Mutating a nanobody against a DUF4298 protein

The target was a DUF4298 domain-containing protein from Chloroflexota. Its binding site was mostly helical, with a short loop and a mixture of nonpolar and charged side chains.

Target sequence: MTTMAVYEALKNAFANEEQLEQSLSKLLRFKLDEHHLRLRQYESELAEFEDRYGMASDVMNEKFEAGELGDAMDFFEWSGLFVLSQYLRRKIERLEKGQ

Starting nanobody sequence: QVQLQESGGGLVQAGGSLRLSCTASGRTDGIYRVGWFRQAPGKEREFVATVNWWGDTTDYADSVKGRFTISRDNAKNTVYLQMNSLKPEDTAVYYCAAFVIIDEDLAEPDKYWGQGTQVTVSS

This is the structural model for those sequences.
């Protein structure tokens, strides 16, 4: 079933478009709140790495991608976390823009 | 949930070659980075190689550059580590790890480890 087919079924399941829109808006806000919570978790973990190494995460990631930071497991984890945080931030921005 | 399974370890003489596989199963469409790590007895786990989906980039520890090659086969959900010119110093348990983009469930991990595979290089 396509996304449009699911949406059309939802339109028929509700008494009117206003009730459907209200329900979809609540679901979207719930998902946005979850994403914001996860982003705050990522940002807290990134801050711990930044304190440990005295370096901003974007600077670390540039150096890591260039092979300049050596071979510590921390940098693999730190870089992975930074990428996740950037992805999630962009996703939140797109979802809020569509509101 | 993602599960990672390493395979391809074994006993090999110095100068020999092995190919390790890291096969992912479960919700694998969010994987964007896989790394290989190793841990010798009594030592800390150390980075070996990584491949990134974003930009199709790879990176290697200095100790393995020119000898090891990481690659991926998306059709099989598998990342390979081709290890050539093996040395006794390469003896370790080899682990793969994956980072996964998490969209839906806050309780779901964004990082997964395999169980490990033993590589033993005899002199």
């Amino acid at each position: 079933m396509t996304t449009m087919a699911v949406y059309e079924a939802l339109k028929n399941a509700f008494a009117n478009e206003e009730q459907l829109e209200q329900s979809l808006s609540k679901l979207l806000r719930f998902k946005l709140d979850e994403h914001h919570l996860r982003l705050r978790q990522y940002e807290s973990e990134l801050a711990e790495f930044e304190d440990r190494y005295g370096m901003a995460s974007d600077v670390m990631n540039e150096k890591f991608e260039a092979g300049e930071l050596g071979d510590a497991m921390d940098f693999f984890e730190w870089s992975g976390l930074f990428v996740l945080s950037q992805y999630l931030r962009r996703k939140i921005e797109r979802l809020e823009k569509g509101q | 949930q993602v599960q990672l399974q390493e395979s391809g370890g074994g006993l090999v003489q110095a100068g020999g070659s092995l190919r390790l596989s890291c096969t992912a199963s479960g919700r694998t469409d969010g994987i964007y980075r896989v790394g290989w790590f190793r841990q010798a007895p009594g030592k800390e786990r150390e980075f070996v190689a990584t491949v990134n989906w974003w930009g199709d980039t790879t990176d290697y520890a200095d100790s393995v550059k020119g000898r090891f090659t990481i690659s991926r086969d998306n059709a099989k959900n598998t990342v390979y580590l081709q290890m050539n010119s093996l040395k006794p110093e390469d003896t370790a348990v080899y682990y793969c790890a994956a980072f996964v983009i998490i969209d839906e469930d806050l309780a779901e991990p964004d990082k997964y480890w395999g169980q490990g595979t033993q590589v033993t290089v005899s002199s």

All structures and binding outcomes described here were computed, not measured. Residues are numbered sequentially along each chain, not by an antibody scheme. Each candidate was made by mutating the baseline, the best nanobody so far, and its mutations were carried forward only where stated.

1. The first candidate carried Y32M/R33Y/K111L. In CDR1, Y32 had hydrogen-bonded to the backbone of target G80, and R33 had touched target F76 and S79. In CDR3, K111 had formed a salt bridge with target E77. Relative to the baseline, the mutations were predicted to disfavor complex formation. No reliable pose emerged, so the loss of those polar interactions was only a possible cause.

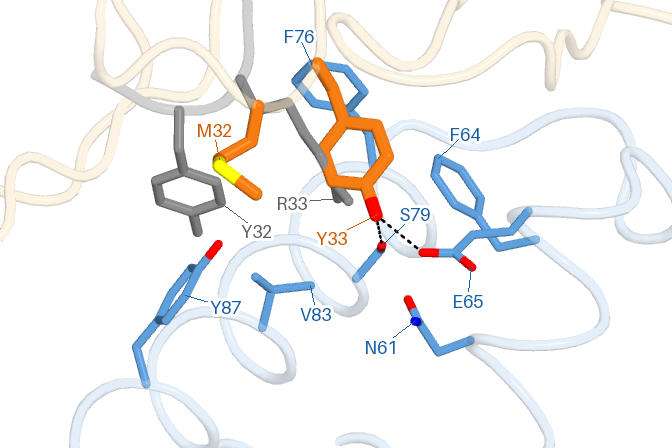
R33Y and Y32M near target F76, S79 and V83, with old side chains gray, new ones orange and target residues blue. These views use one predicted model apiece and draw its polar contacts as dashes; the discussion ignores those that don't recur across predictions.

2. Y32V/D105E/D110I replaced Y32, which had also rested on target V83 and L84, and two CDR3 aspartates. D105 had grazed target R38, while D110 had hydrogen-bonded to target Y42. Following these mutations, the nanobody was expected to bind less tightly. Its placement was uncertain, but neither valine nor isoleucine could supply a side-chain hydrogen bond, which may have mattered.

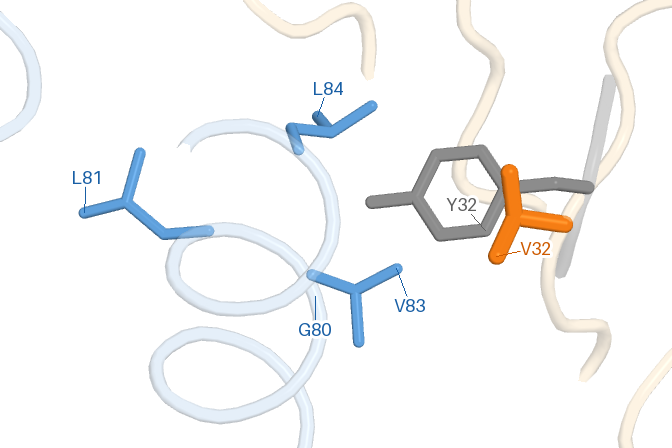
Y32V beside target G80, L81, V83 and L84.

3. F99W/A107V/E108R altered CDR3, where F99 had lain against target F76, E77 and G80, and A107 and E108 had only brushed target R38. With these mutations in place, predicted affinity was higher, and the candidate became the baseline. W99 kept the old contacts and reached target L81, V107 remained marginal, and R108 made no lasting contact. The larger indole plausibly covered the helix better, although its contribution was not isolated.

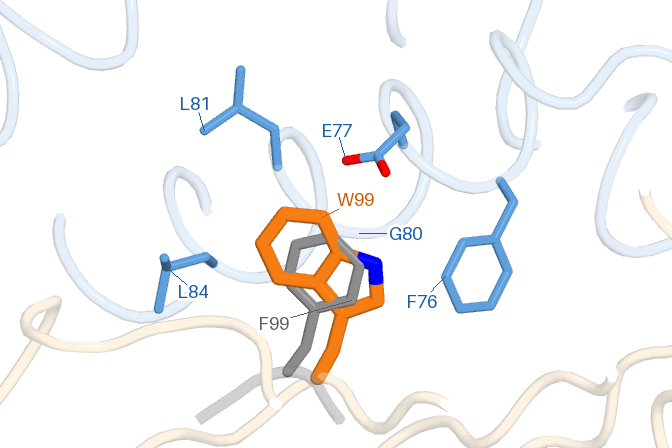
F99W with target F76, E77, G80 and L81.

4. Next came R33V/D103W/L106D. R33 had contacted target F64, F76 and S79 and paired with target E65. In CDR3, D103 had bonded to target Y87 and K91, and L106 had lain among target H35, Y87 and L88. Against the baseline, this set appeared to disfavor the modelled complex. No dependable pose was found. Removing salt bridges while putting a charge among largely nonpolar neighbors may have been costly.

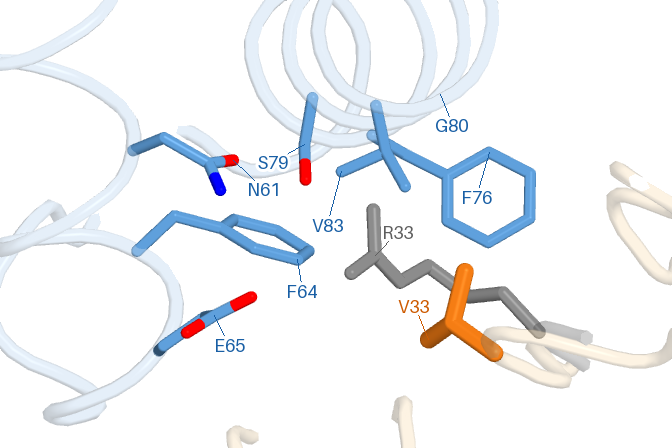
R33V with target F64, E65, F76 and S79.

5. I101A/L106F/V107R changed three CDR3 residues: I101 had touched target Y87, L106 had met target H35, Y87 and L88, and V107 had skimmed target R38. The resulting nanobody was predicted to bind less tightly. It could not be placed reliably, leaving lost packing at 101, crowding at 106 and charge repulsion at 107 as conjectures.

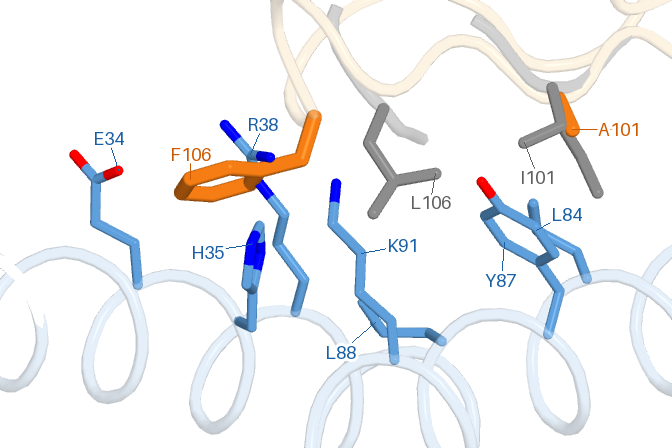
L106F and I101A, overlaid on the earlier design's pose, near target H35, Y87 and L88.

6. R33L/L106G/P109A replaced the arginine that had paired with target E65, the leucine beside target H35, Y87 and L88, and a CDR3 proline without steady contacts. Once these were in the sequence, computed affinity was much higher, and all three were carried forward. The pose shifted: L33 rested on target F76 and S79, A109 met target L84, and G106 scarcely reached the target. Framework F47 gained a backbone hydrogen bond to target D71. Leucine may have suited the aromatic patch while glycine and alanine let CDR3 resettle, but their effects could not be separated.

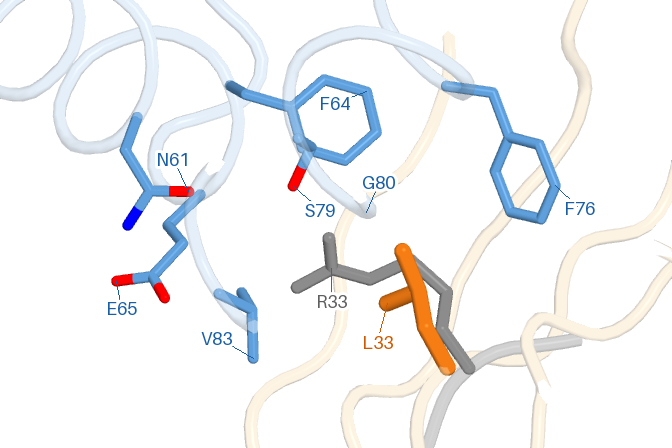
R33L among target F64, E65, F76 and S79.

7. G35R put a long, charged side chain on a CDR1 residue that had just reached target F76. Relative to the baseline, it was predicted to disfavor complex formation strongly. R35 contacted target F64, but nanobody D59 lost its own contact there, and nanobody F47 lost its bond to target D71. There was probably too little room for arginine without disturbing the surrounding interface.

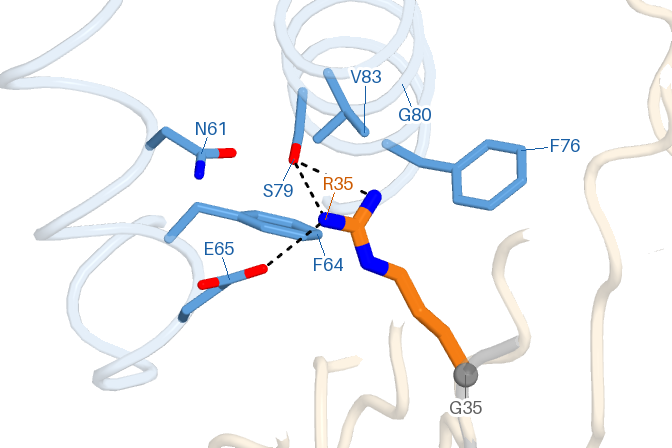
G35R near target F64 and F76, with the old nanobody overlaid on the new pose.

8. T58A/A98R/G106Y changed residues with only glancing contacts: T58 in CDR2 with target E65, A98 in CDR3 with target F76, and G106 with target Y87 and K91. Following these mutations, weaker binding was predicted. Y106 leaned on target R38, A58 grazed target G67, and R98 found no steady partner. Restoring bulk at 106 may have rearranged CDR3, although the other mutations could also have been responsible.

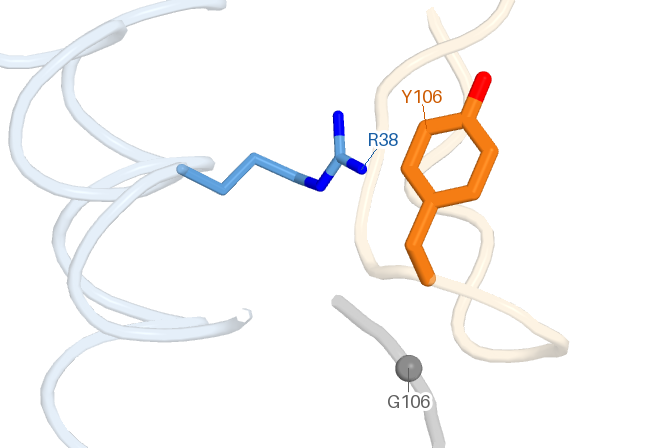
G106Y beside target R38, with the old nanobody overlaid on the new pose.

9. Y32L alone replaced the tyrosine that had covered target G80 and V83 and hydrogen-bonded to the G80 backbone. With leucine there, predicted affinity was lower. L32 made only faint contact with target V83 and L84, and the hydrogen bond was gone. Hydrophobicity alone was apparently insufficient: tyrosine could both lay a ring over the helix and reach the backbone that glycine left exposed.

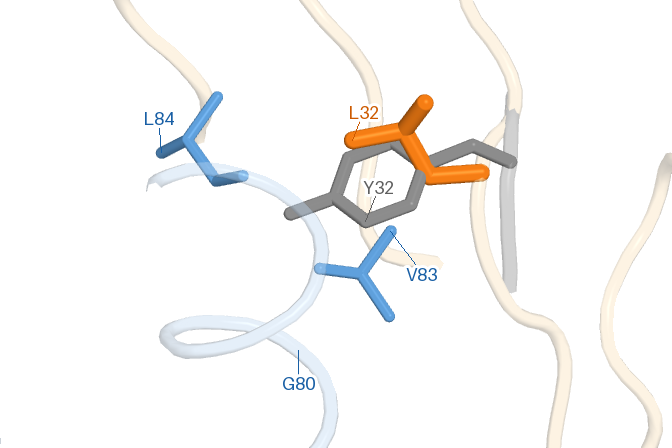
Y32L with target G80, V83 and L84.

10. W54F substituted a smaller ring for the CDR2 tryptophan that had rested on target V83 and Y87. Compared with the baseline, it was predicted to favor complex formation, and it was kept. F54 itself held no steady contact, but nanobody L33 and T57 now met target F64, and nanobody D59 hydrogen-bonded to the backbone of target G70. The benefit seemed indirect, perhaps because less bulk let CDR2 settle toward the target's loop.

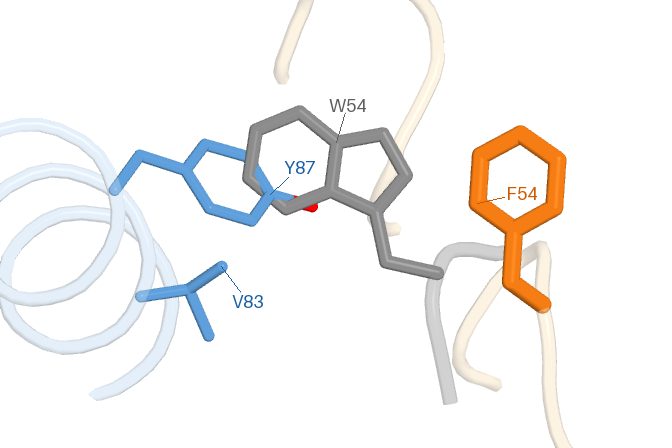
W54F with target V83 and Y87.

11. Y32W/L33I/T50Y spanned CDR1 and CDR2. Y32 had contacted target G80, V83 and Y87, L33 had touched target F64, F76 and S79, and T50 had also met target F64. This nanobody was expected to bind far less tightly. No trustworthy pose was obtained, though two larger aromatics and a branch nearer the backbone could have crowded a close fit.

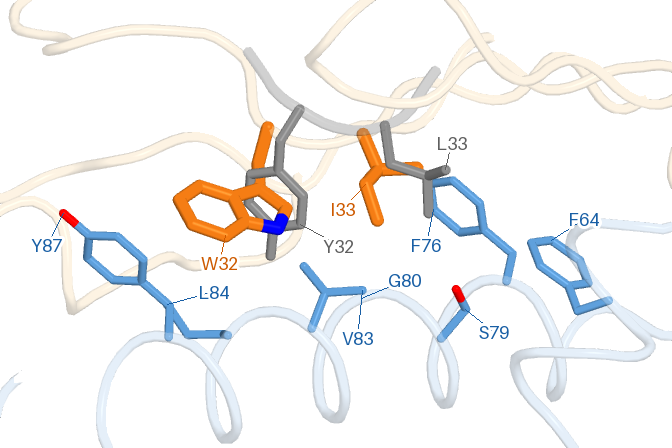
L33I and Y32W near target F64, F76, G80 and V83.

12. K111L removed the lysine that had lain along target E77 and formed a salt bridge with it. Once leucine was in place, modelled affinity was lower. L111 touched target F76 instead, and the contacts gained with W54F disappeared. This single mutation suggested that extra nonpolar contact was a poor exchange for a complementary charge here.

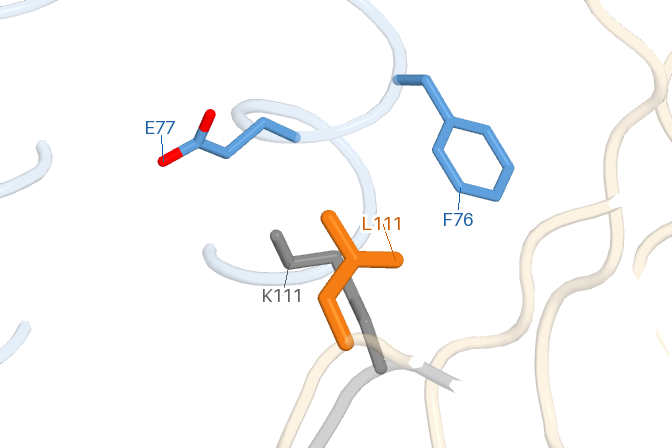
K111L beside target F76 and E77.

13. Y32H/G35S/T57I replaced the tyrosine bonded to target G80, the glycine near target F76, and a CDR2 threonine that had touched target F64 and E65. Relative to the baseline, the set was computed to disfavor complex formation strongly. H32 had no persistent contact, S35 met target F76, and I57 retained only target E65. Losing the tyrosine and filling the space at 35 were plausible causes, consistent with the earlier single mutations.

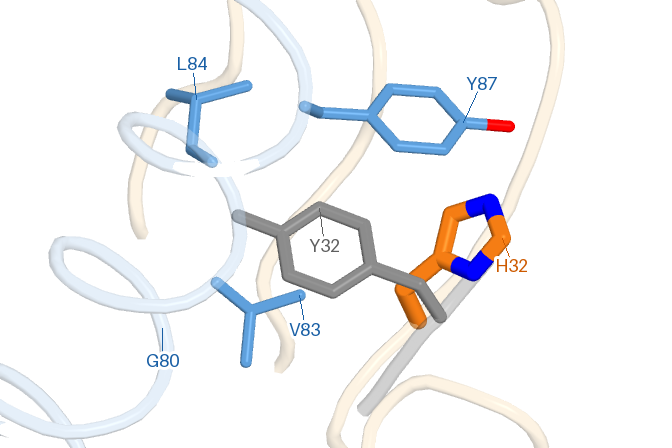
Y32H with target G80, V83, L84 and Y87.

14. In L33D/D105E/R108Y, the old L33 had sat against target F64, F76 and S79, D105 had formed salt bridges with target K31 and K91, and R108 had lain against the like-charged target R38. Following these mutations, much weaker binding was predicted. The pose was unresolved. A carboxylate facing two phenylalanines, or a longer acid at 105, may have outweighed any relief of repulsion at 108.

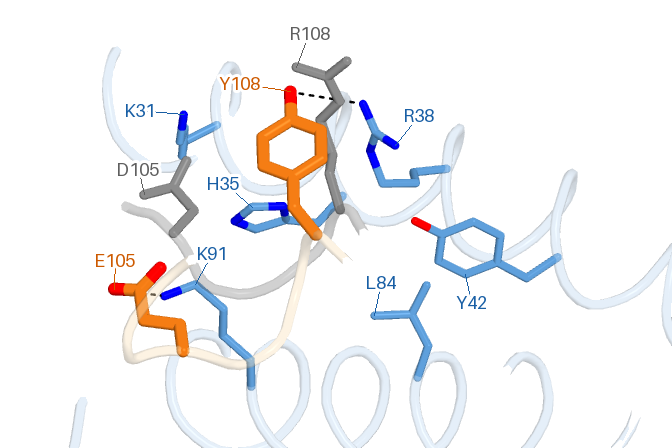
R108Y and D105E near target K31, H35, R38 and K91.

15. Y32G/A98L/V107L removed the ring over target G80, enlarged the alanine bordering target F76, and lengthened a valine that had contacted target H35, R38 and L88. With these in the sequence, predicted affinity was far lower. G32 lost steady contact, and L98 remained marginal. L107 kept a backbone hydrogen bond to target Y42 but now lay against target Y87, L88 and K91. The missing tyrosine probably contributed, as may the contacts lost by nanobody T57 and D59.

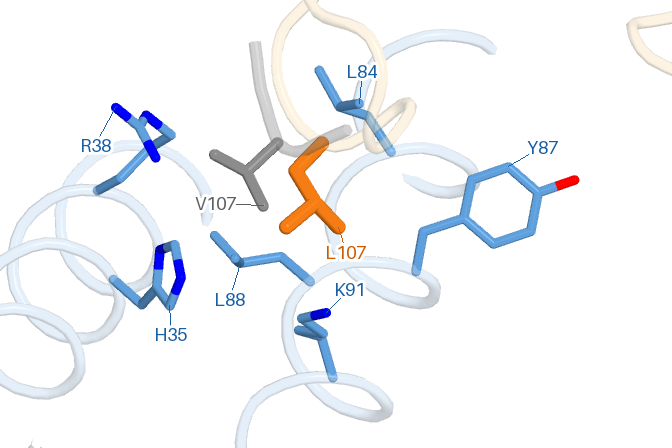
V107L among target H35, R38, Y87, L88 and K91.

16. L33I/A97R/A109L reshaped the leucine on target F64, F76 and S79 and enlarged two CDR3 alanines, A97 on target F76 and A109 on target L84. Against the baseline, the mutations were predicted to disfavor complex formation strongly. No convincing arrangement emerged. Since both alanines had already reached the target, larger side chains may not have fitted.

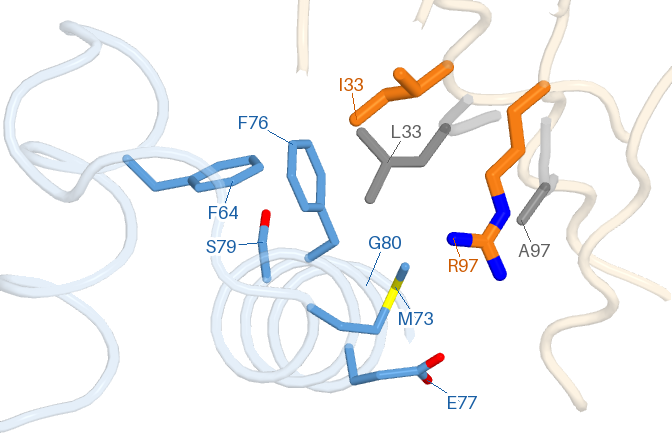
L33I and A97R near target F64, M73, F76 and S79.

The best design was candidate 10, which carried R33L/W54F/F99W/L106G/A107V/E108R/P109A. It was predicted to bind far better than the starting nanobody, with moderate confidence in its modelled interface.

Final sequence: QVQLQESGGGLVQAGGSLRLSCTASGRTDGIYLVGWFRQAPGKEREFVATVNWFGDTTDYADSVKGRFTISRDNAKNTVYLQMNSLKPEDTAVYYCAAWVIIDEDGVRADKYWGQGTQVTVSS

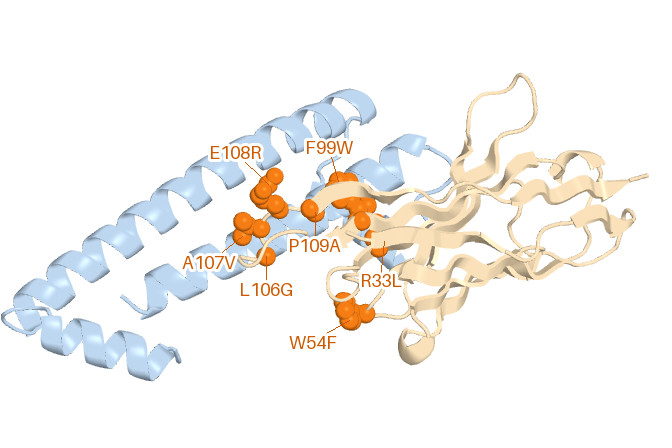
The whole final complex, with the target pale blue, the nanobody pale orange and side chains that differ from the start as orange spheres.

Overall, the predictions favored a close, largely nonpolar fit over target F64 and the helix running through target F76, G80 and L84. The nanobody supplied tyrosine at 32 and tryptophan at 99, both hydrogen-bonded to the target backbone, along with leucine at 33 and alanines at 97 and 109. Its framework F37 and R45 covered target M73, its T57 and D59 met target F64, and its V107 lay against target H35, R38 and L88. Complementary charges bordered this core, with lysine at 111 facing target E77 and aspartate at 105 facing target K31 and K91.

Single mutations gave the clearest predicted preferences in the nanobody: tyrosine over leucine at 32, glycine over arginine at 35, phenylalanine over tryptophan at 54, and lysine over leucine at 111. Support for L33, W99, G106 and A109 came only from combinations. The predictions argued against replacing Y32 or removing the charge at 111 and, more tentatively, against charge at 33 or added bulk at 35, 97, 98, 106 and 109.